# Minibinder substitutions against Pseudomonas putida YbeY

The target was endoribonuclease YbeY from Pseudomonas putida, a member of a conserved bacterial family involved in ribosomal RNA maturation.

Target sequence: MLELDIQRATDAATPEDAALRRWCELALRQRSADSEMTIRLVDEAEGRELNHTYRHKDYATNVLSFPADVPDELLDIPLLGDLVICVAVVEREAAEQGKSLEAHWAHLVIHGCLHLLGYDHIEDEEAEEMESLERELLAELGHPDPYADDETDSITH

The site comprised strands rich in polar and charged residues, an adjoining helix, and a loop mixing acidic and hydrophobic side chains. The starting binder had 66 residues and could not be placed reliably on the target.

Starting binder sequence: SVMLKVYFYQAIMGNSDSPRIAYVFVVILKAYLENAKELTEEEREEVRRMYEEQKKKYEELVKANQ

A model of the two together, with the target as the first chain:
Amino acid sequence: MLELDIQRATDAATPEDAALRRWCELALRQRSADSEMTIRLVDEAEGRELNHTYRHKDYATNVLSFPADVPDELLDIPLLGDLVICVAVVEREAAEQGKSLEAHWAHLVIHGCLHLLGYDHIEDEEAEEMESLERELLAELGHPDPYADDETDSITH
Amino acid sequence: SVMLKVYFYQAIMGNSDSPRIAYVFVVILKAYLENAKELTEEEREEVRRMYEEQKKKYEELVKANQ
């Protein structure tokens, strides 16, 4: 069972709570333990501030993943962690990359959840494992491969 | 650092009116008080003040739902 807290720190349009929950549940489907997590939907100013404070970058990014640093046994429902998603960045990326907005949202929520589970996208072998899982989960939702055209958005147009 | 994590949780959970979120934050603060070894004495005092304040908030939220 997933306990999902959704915090809207922006008035921008976002996916419905049910869609966000479905994407998180899909990414977490192989866990047997109940889990708790938060999704905070933020504007670009807050997204930039958090990325600066916690990642030392001077821009807003699409999703920040904050895995919990609390032993599971201390809570009746283990805390997985928190996602902070900058709505304006997600919208801009979908437009720039020619992706459907819903597909891009689904990918980023799933991507953030996999990071909370300890997947990493830095080393080539780990990146391939994580990307392969993301393709599988998006295909179950009826969405195209999010990595198929990494070079098409800036070069072929 | 532990204090950056504490301040992060304060930002995400500290102003919530949800009894569930208030409870989770109480547990997190208690865990840091009991288990975090790198806190200075001043930092530990601040986390303890935050814990007592959040515990009072949780108790008030529970009573308001009765």
């Amino acid at each position: 069972m997933l306990e999902l807290d959704i915090q809207r720190a922006t008035d921008a349009a976002t996916p419905e709570d049910a869609a966000l929950r479905r994407w998180c549940e899909l990414a977490l489907r192989q866990r047997s333990a109940d889990s708790e997590m938060t999704i905070r939907l933020v504007d670009e100013a807050e997204g930039r501030e958090l990325n600066h404070t916690y990642r030392h970058k001077d821009y807003a990014t699409n999703v920040l993943s904050f895995p919990a640093d609390v032993p599971d046994e201390l809570l009746d429902i283990p805390l997985l962690g928190d996602l902070v998603i900058c709505v304006a960045v997600v919208e801009r990326e979908a437009a720039e990359q020619g992706k459907s907005l819903e597909a891009h949202w689904a990918h980023l929520v799933i991507h953030g959840c996999l990071h909370l589970l300890g997947y990493d996208h830095i080393e080539d072998e780990e990146a391939e494992e994580m990307e392969s899982l993301e393709r599988e989960l998006l295909a179950e939702l009826g969405h195209p491969d999010p990595y198929a055209d990494d070079e098409t958005d800036s070069i072929t147009h | 650092s532990v204090m950056l994590k504490v301040y992060f949780y304060q930002a995400i959970m500290g102003n919530s009116d949800s009894p569930r979120i208030a409870y989770v934050f109480v547990v997190i603060l208690k865990a840091y008080l009991e288990n975090a070894k790198e806190l200075t004495e001043e930092e530990r005092e601040e986390v303890r003040r935050m814990y007592e304040e959040q515990k009072k908030k949780y108790e008030e939220l529970v009573k308001a739902n009765q």

All structures and effects described here came from computation, and none was measured experimentally. Each design was made from the running best, initially the starting binder, and substitutions always refer to the binder.

## 1. Y32R

Y32R exchanged an aromatic residue in binder helix 2 for a positively charged one; without a reliable starting pose, the partners of Tyr32 were unknown. With Y32R, the predicted affinity for the target fell. Arg32 could not be placed either, so no contact explained the decline, and the substitution was dropped.

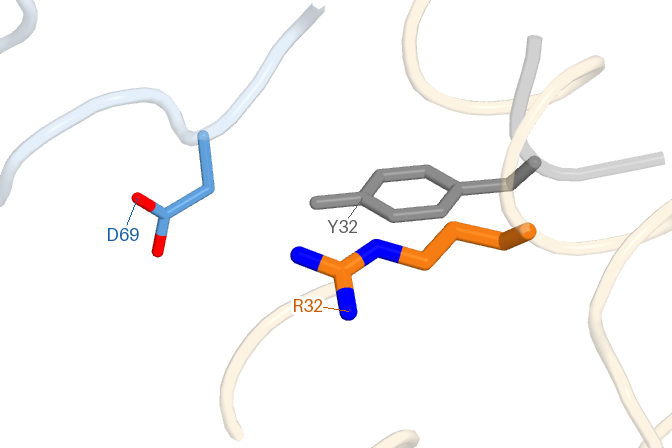
Y32R is shown with target Asp69, with the old side chain in gray, the new one in orange and target residues in blue. The close-ups each come from a single predicted structure, whose polar contacts are dashed; the text follows the consensus of the predictions, so the two can differ.

## 2. I12F

I12F put an aromatic ring in binder helix 1 in place of Ile12, whose contacts were undefined. Once it was made, the binder was predicted to grip about as tightly as the running best. Phe12 packed against target Arg40, Leu50, Asp82 and Val84 and made a backbone hydrogen bond to Gln7. A defined pose thus brought no clear advantage, and Ile12 stayed.

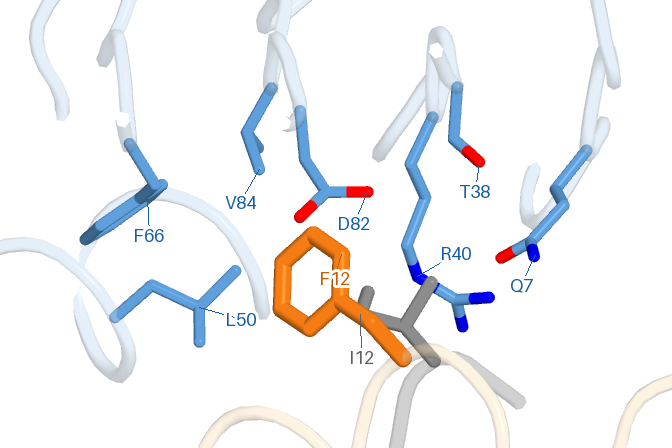
I12F is shown with target Gln7, Arg40, Leu50, Asp82 and Val84.

## 3. R20Y/Y32K

R20Y/Y32K removed a positive charge at one point in binder helix 2 and added one at another, replacing residues with no established partners. The predicted affinity trailed that of the running best. The pose remained uncertain and the two effects could not be separated. Neither substitution was kept.

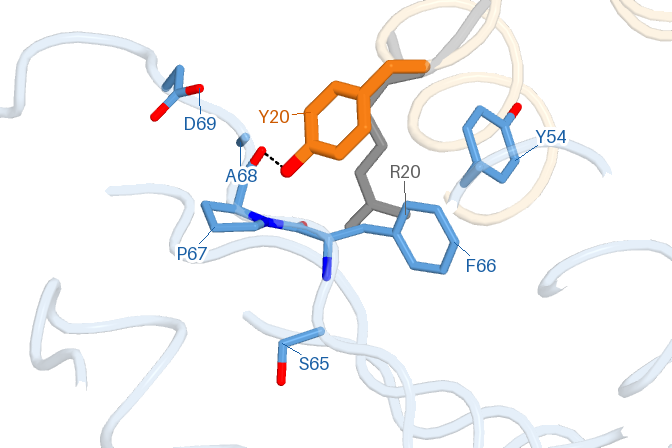
R20Y is shown with target Tyr54 and Ser65 through Asp69, with the old binder laid onto the new pose.

## 4. A31G

A31G removed the methyl group of Ala31, a binder helix 2 residue with no assignable contacts. Per the model, it probably impaired recognition of the target. No dependable pose emerged. Glycine's flexibility may have destabilized the helix, or the position may have needed more nonpolar surface. Alanine was retained.

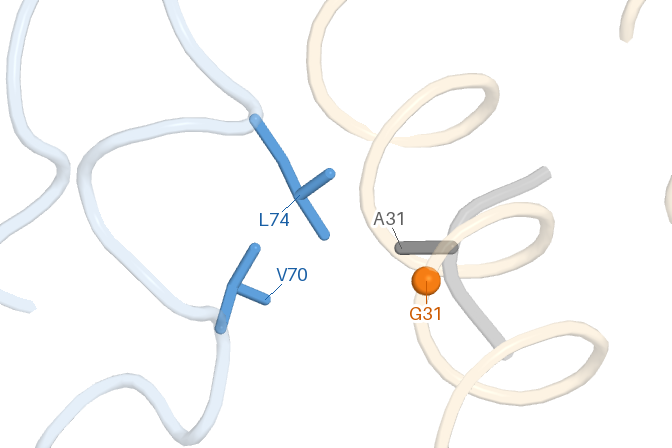
A31G is shown with target Val70 and Leu74.

## 5. V24Y

V24Y replaced the compact Val24 of binder helix 2, its partners undetermined, with a large aromatic residue. Owing to this substitution, the modelled complex weakened. Crowding was a possible cause, but there was no trustworthy pose in which to check it. Val24 stayed.

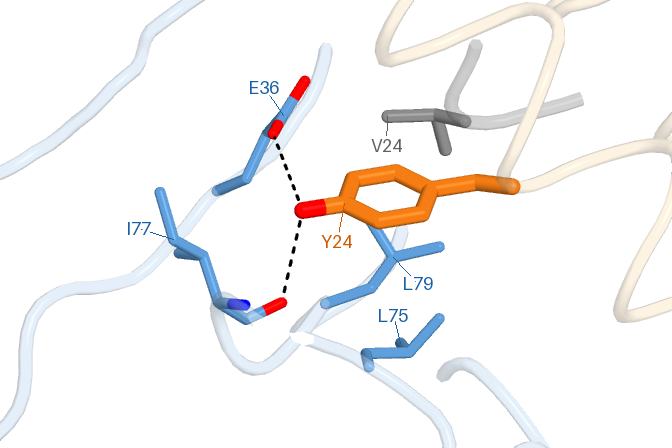
V24Y is shown with target Glu36, Leu75, Ile77 and Leu79.

## 6. I28N

I28N introduced a polar amide in binder helix 2, where the contacts of Ile28 were unresolved. When it was applied, contact with the target was expected to weaken. The placement stayed uncertain, leaving lost hydrophobic surface and asparagine's low helix propensity as tentative explanations. The substitution was discarded.

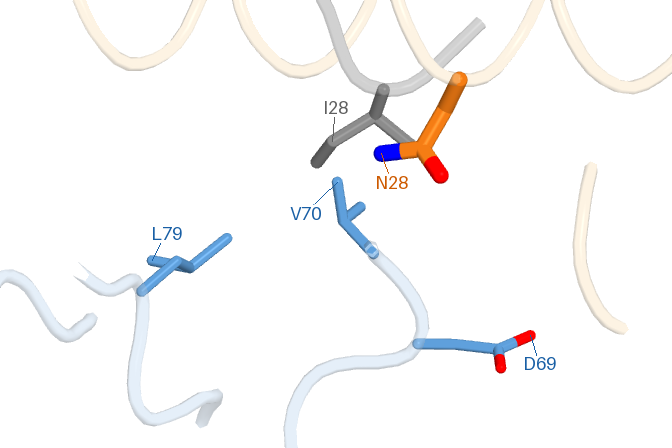
I28N is shown with target Asp69, Val70 and Leu79.

## 7. L4M

L4M swapped the branched Leu4 of binder helix 1, also without known partners, for a more flexible hydrophobic residue. With L4M, the computed affinity fell. The binder again had no settled position, so contacts offered no explanation, and leucine was kept.

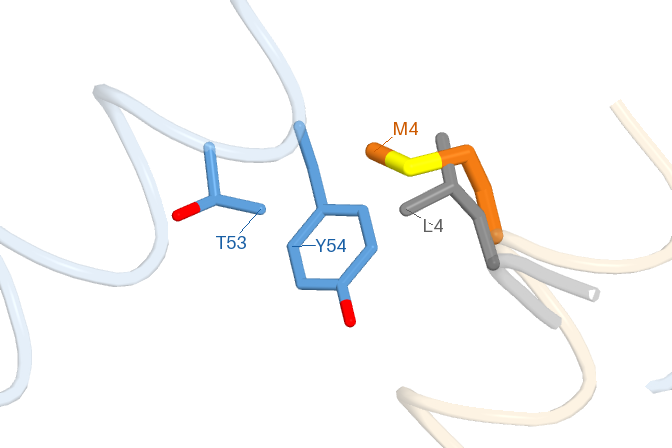
L4M is shown with target Thr53 and Tyr54.

## 8. M13Y

M13Y replaced Met13 in binder helix 1, whose contacts were unknown, with a hydroxyl-bearing ring. Once it was made, the binder was predicted to grip far more tightly than the running best. In a now well-defined pose, Tyr13 packed against target Leu79 and Asp82 and hydrogen-bonded to Asp82. The rigid ring probably helped anchor the helix by presenting a donor to the carboxylate. This design became the running best.

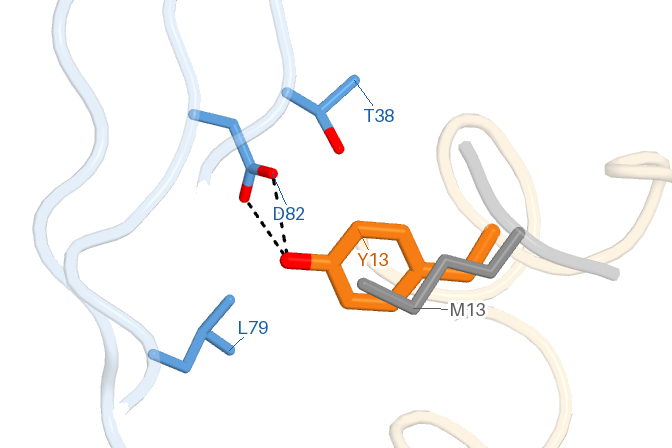
M13Y is shown with target Thr38, Leu79 and Asp82.

## 9. K5L/R20K

K5L/R20K altered two basic binder residues. Lys5 in helix 1 had formed a salt bridge with target Asp69, while Arg20 had paired with Glu36 and rested against Ile77. The predicted affinity trailed that of the running best by a wide margin.

Leu5 only grazed target Tyr54 and Asp69, and Lys20 formed salt bridges with Glu3 and Glu36. Binder Val24 and Val27 lost their packing against target Leu75 and Leu74, respectively. The missing Asp69 bridge and looser loop contact could both have mattered, but neither substitution was tested alone. Both were dropped.

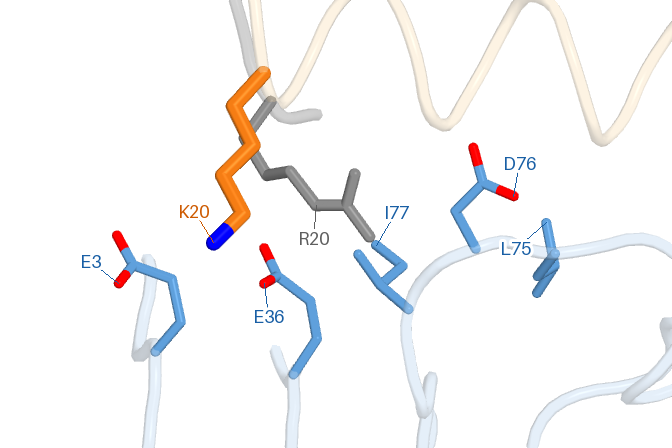
R20K is shown with target Glu3, Glu36, Leu75, Asp76 and Ile77.

## 10. Y13F

Y13F removed only the hydroxyl through which binder Tyr13 had bonded to target Asp82. Per the model, it probably impaired recognition severely. Phe13 still lay against target Leu79 but no longer engaged Asp82, while binder Arg20 left target Ile77 and gained a salt bridge with Glu3. This comparison pointed to the hydrogen bond as the likely reason tyrosine suited the position, and Tyr13 was retained.

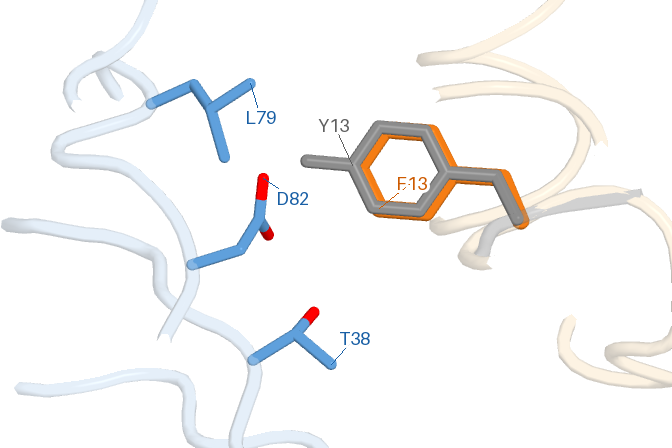
Y13F is shown with target Thr38, Leu79 and Asp82.

## 11. Y9T/Y13L

Y9T/Y13L shortened two side chains in binder helix 1. Tyr9 had hydrogen-bonded to the backbone of target Asp69, and Tyr13 had engaged Leu79 and Asp82. Owing to the pair, the modelled complex weakened greatly. The binder could no longer be placed reliably, plausibly because threonine lacked the reach and leucine the donor for those bonds. Neither substitution was carried forward.

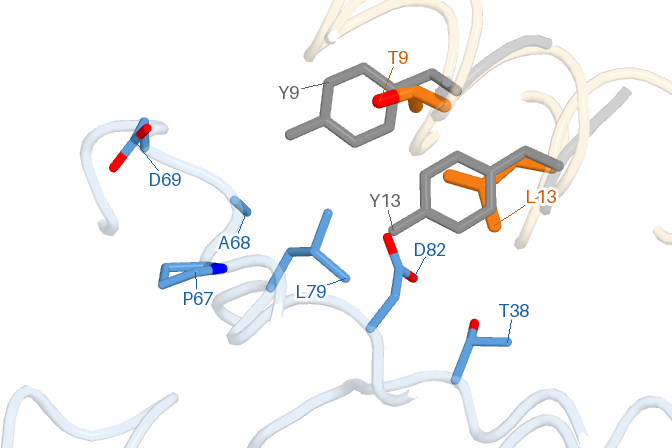
Y9T/Y13L is shown with target Thr38, Pro67, Ala68, Asp69, Leu79 and Asp82.

## 12. Y7A/Y23L

Y7A/Y23L removed a ring from each of binder helices 1 and 2. Tyr7 had only brushed target Tyr54, whereas Tyr23 had packed against Leu75. When the pair was applied, contact with the target was expected to weaken sharply. Ala7 remained marginal to the interface, and Leu23 found no consistent partner. Lost Leu75 packing was a plausible cause, although a contribution from Y7A could not be excluded. Both tyrosines stayed.

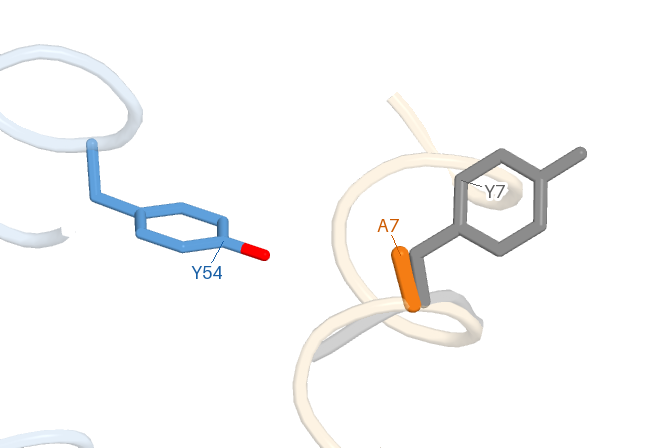
Y7A is shown with target Tyr54.

## 13. R20P

R20P placed proline in binder helix 2, where Arg20 had paired with target Glu36 and touched Ile77. With R20P, the predicted affinity fell steeply. No reliable pose remained. Proline cannot form a salt bridge and may also have distorted the backbone next to binder Pro19, so charge and shape were both possible causes. Arg20 was kept.

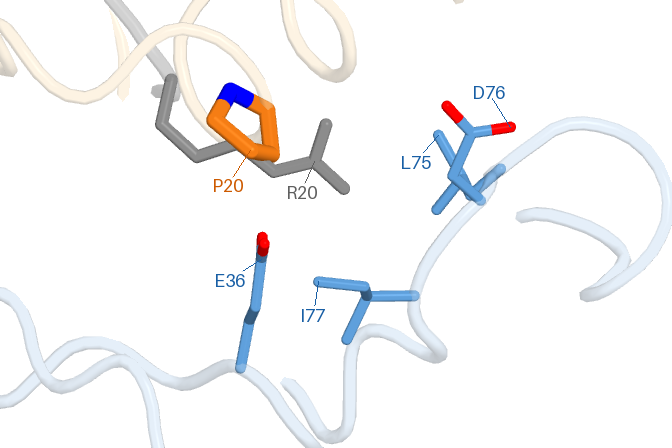
R20P is shown with target Glu36, Leu75, Asp76 and Ile77.

## 14. Y9F/Y13F

Y9F/Y13F kept both binder rings but removed the hydroxyls of residues that had bonded to the target's Asp69 backbone and to Asp82. Once the pair was introduced, the binder was predicted to grip far more loosely than the running best. Its placement became uncertain. Y13F alone had been very costly but had preserved a pose, which suggested that the Tyr9 hydroxyl also helped orient the binder. The design was set aside.

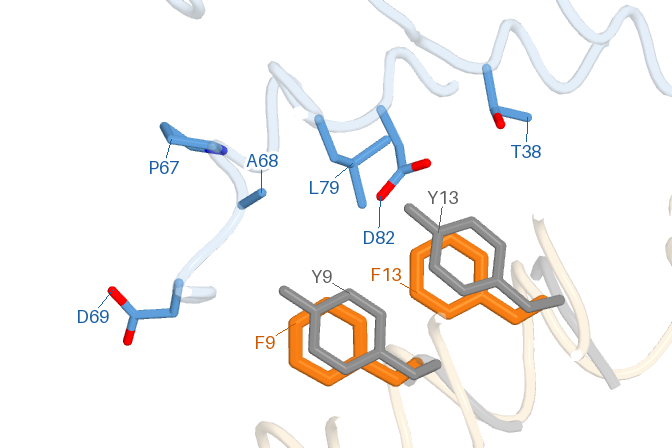
Y9F/Y13F is shown with target Thr38, Pro67, Ala68, Asp69, Leu79 and Asp82.

## 15. F8L/A11Y

F8L/A11Y redistributed bulk along binder helix 1. Phe8 had packed against target Tyr54, Phe66 and Asp82, with a backbone hydrogen bond to Tyr54, while Ala11 had scarcely reached Arg40. The predicted affinity exceeded that of the running best.

Leu8 preserved the Tyr54 and Phe66 interactions but not the Asp82 contact. Tyr11 lay against target Arg40, Glu46 and Leu50 and hydrogen-bonded to Glu46, and binder Tyr9 gained a hydrogen bond to target Asp69. Reaching the target helix probably helped, although the credit could not be divided between the substitutions. Both entered the running best.

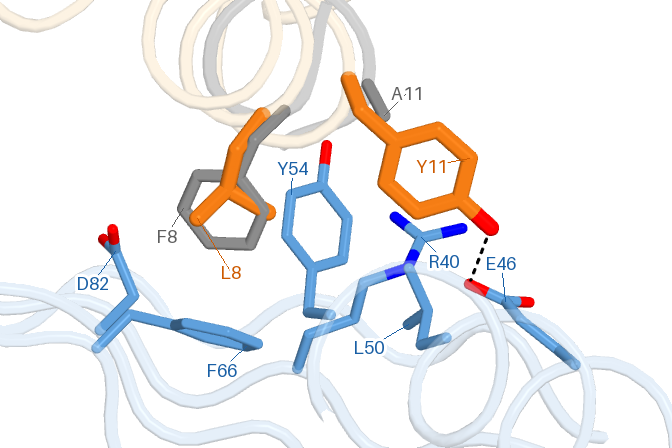
F8L/A11Y is shown with target Arg40, Glu46, Leu50, Tyr54, Phe66 and Asp82.

## 16. A31W

A31W added a large indole to binder helix 2, where Ala31 had made only glancing contact with target Leu74. Per the model, it probably enhanced recognition. Trp31 packed against target Val70, Pro71 and Leu74, although binder Tyr13 lost its packing with target Leu79, as did binder Arg20 with Glu36 and Ile77. Covering the hydrophobic loop apparently outweighed those losses, consistent with the earlier decline when glycine occupied this position. The design became the running best.

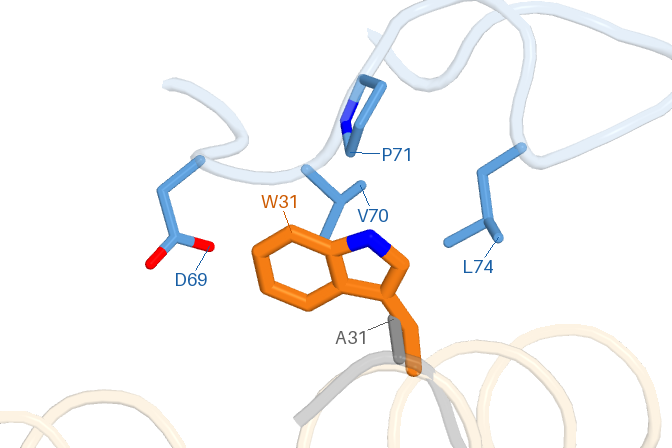
A31W is shown with target Asp69, Val70, Pro71 and Leu74.

## 17. Y11E/Y13F

Y11E/Y13F changed binder Tyr11, which had contacted target Arg40, Glu46 and Leu50, and binder Tyr13, which had bonded to Asp82. Owing to these substitutions, the modelled complex weakened. Glu11 sat near the like charge of target Glu46, and Phe13 only skimmed Thr38, Leu79 and Asp82. At target Asp69, binder Lys5 gained packing while Tyr9 lost a hydrogen bond. Repulsion and missing hydrogen bonds may both have contributed, though Y11E was never tested alone. The pair was rejected.

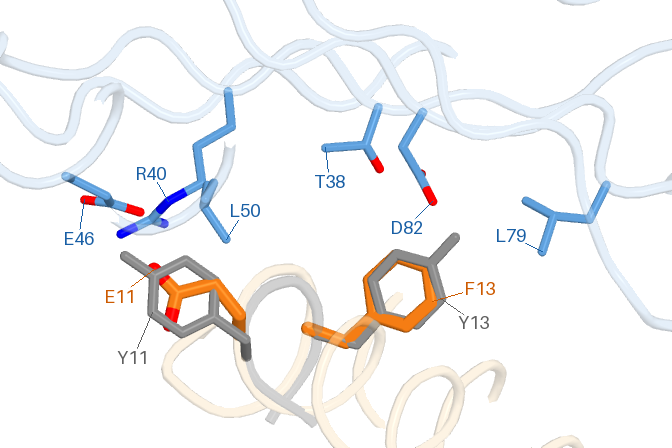
Y11E/Y13F is shown with target Thr38, Arg40, Glu46, Leu50, Leu79 and Asp82.

## The overall best and the target's preferences

Design 16 was the overall best, carrying F8L/A11Y/M13Y/A31W. Its predicted binding was far better than that of the starting binder, and its interface was modelled with confidence.

Final binder sequence: SVMLKVYLYQYIYGNSDSPRIAYVFVVILKWYLENAKELTEEEREEVRRMYEEQKKKYEELVKANQ

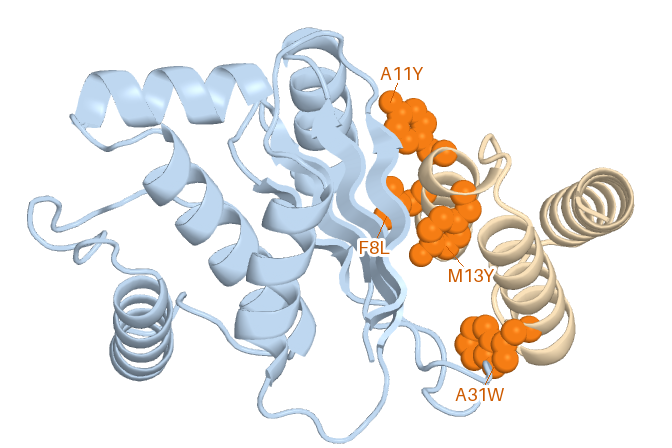
The whole final complex is shown with the target in pale blue, the binder in pale orange and the side chains that differ from the start as orange spheres.

On binder helix 1, the predictions favored tyrosines able to donate hydrogen bonds to acidic target residues. The evidence was clearest for Tyr13 with Asp82, while Tyr9 with Asp69 and Tyr11 with Glu46 were supported only by paired substitutions. Around them, binder Leu4 and Leu8 covered target Tyr54, Leu8 also met Phe66, Ile12 lay against Thr38 and Asp82, and Lys5 paired with Asp69.

On binder helix 2, the predictions favored arginine at position 20, which ended in salt bridges with target Glu36 and Asp76, followed by a hydrophobic face. Binder Tyr23, Val24, Val27, Ile28 and Trp31 together covered target Val70, Pro71, Leu74 and Leu75, with a large ring preferred at position 31. Binder Tyr32 added a hydrogen bond to target Asp69.

The predictions argued most directly against removing the binder's Tyr13 hydroxyl or placing proline at position 20. Paired substitutions also cautioned against an acid at position 11, losing the charge at 5, or losing the rings at 7 and 23. Methionine at 4, tyrosine at 24, asparagine at 28, glycine at 31 and a basic residue at 32 were disfavored too, though only in binders whose placement on the target was uncertain.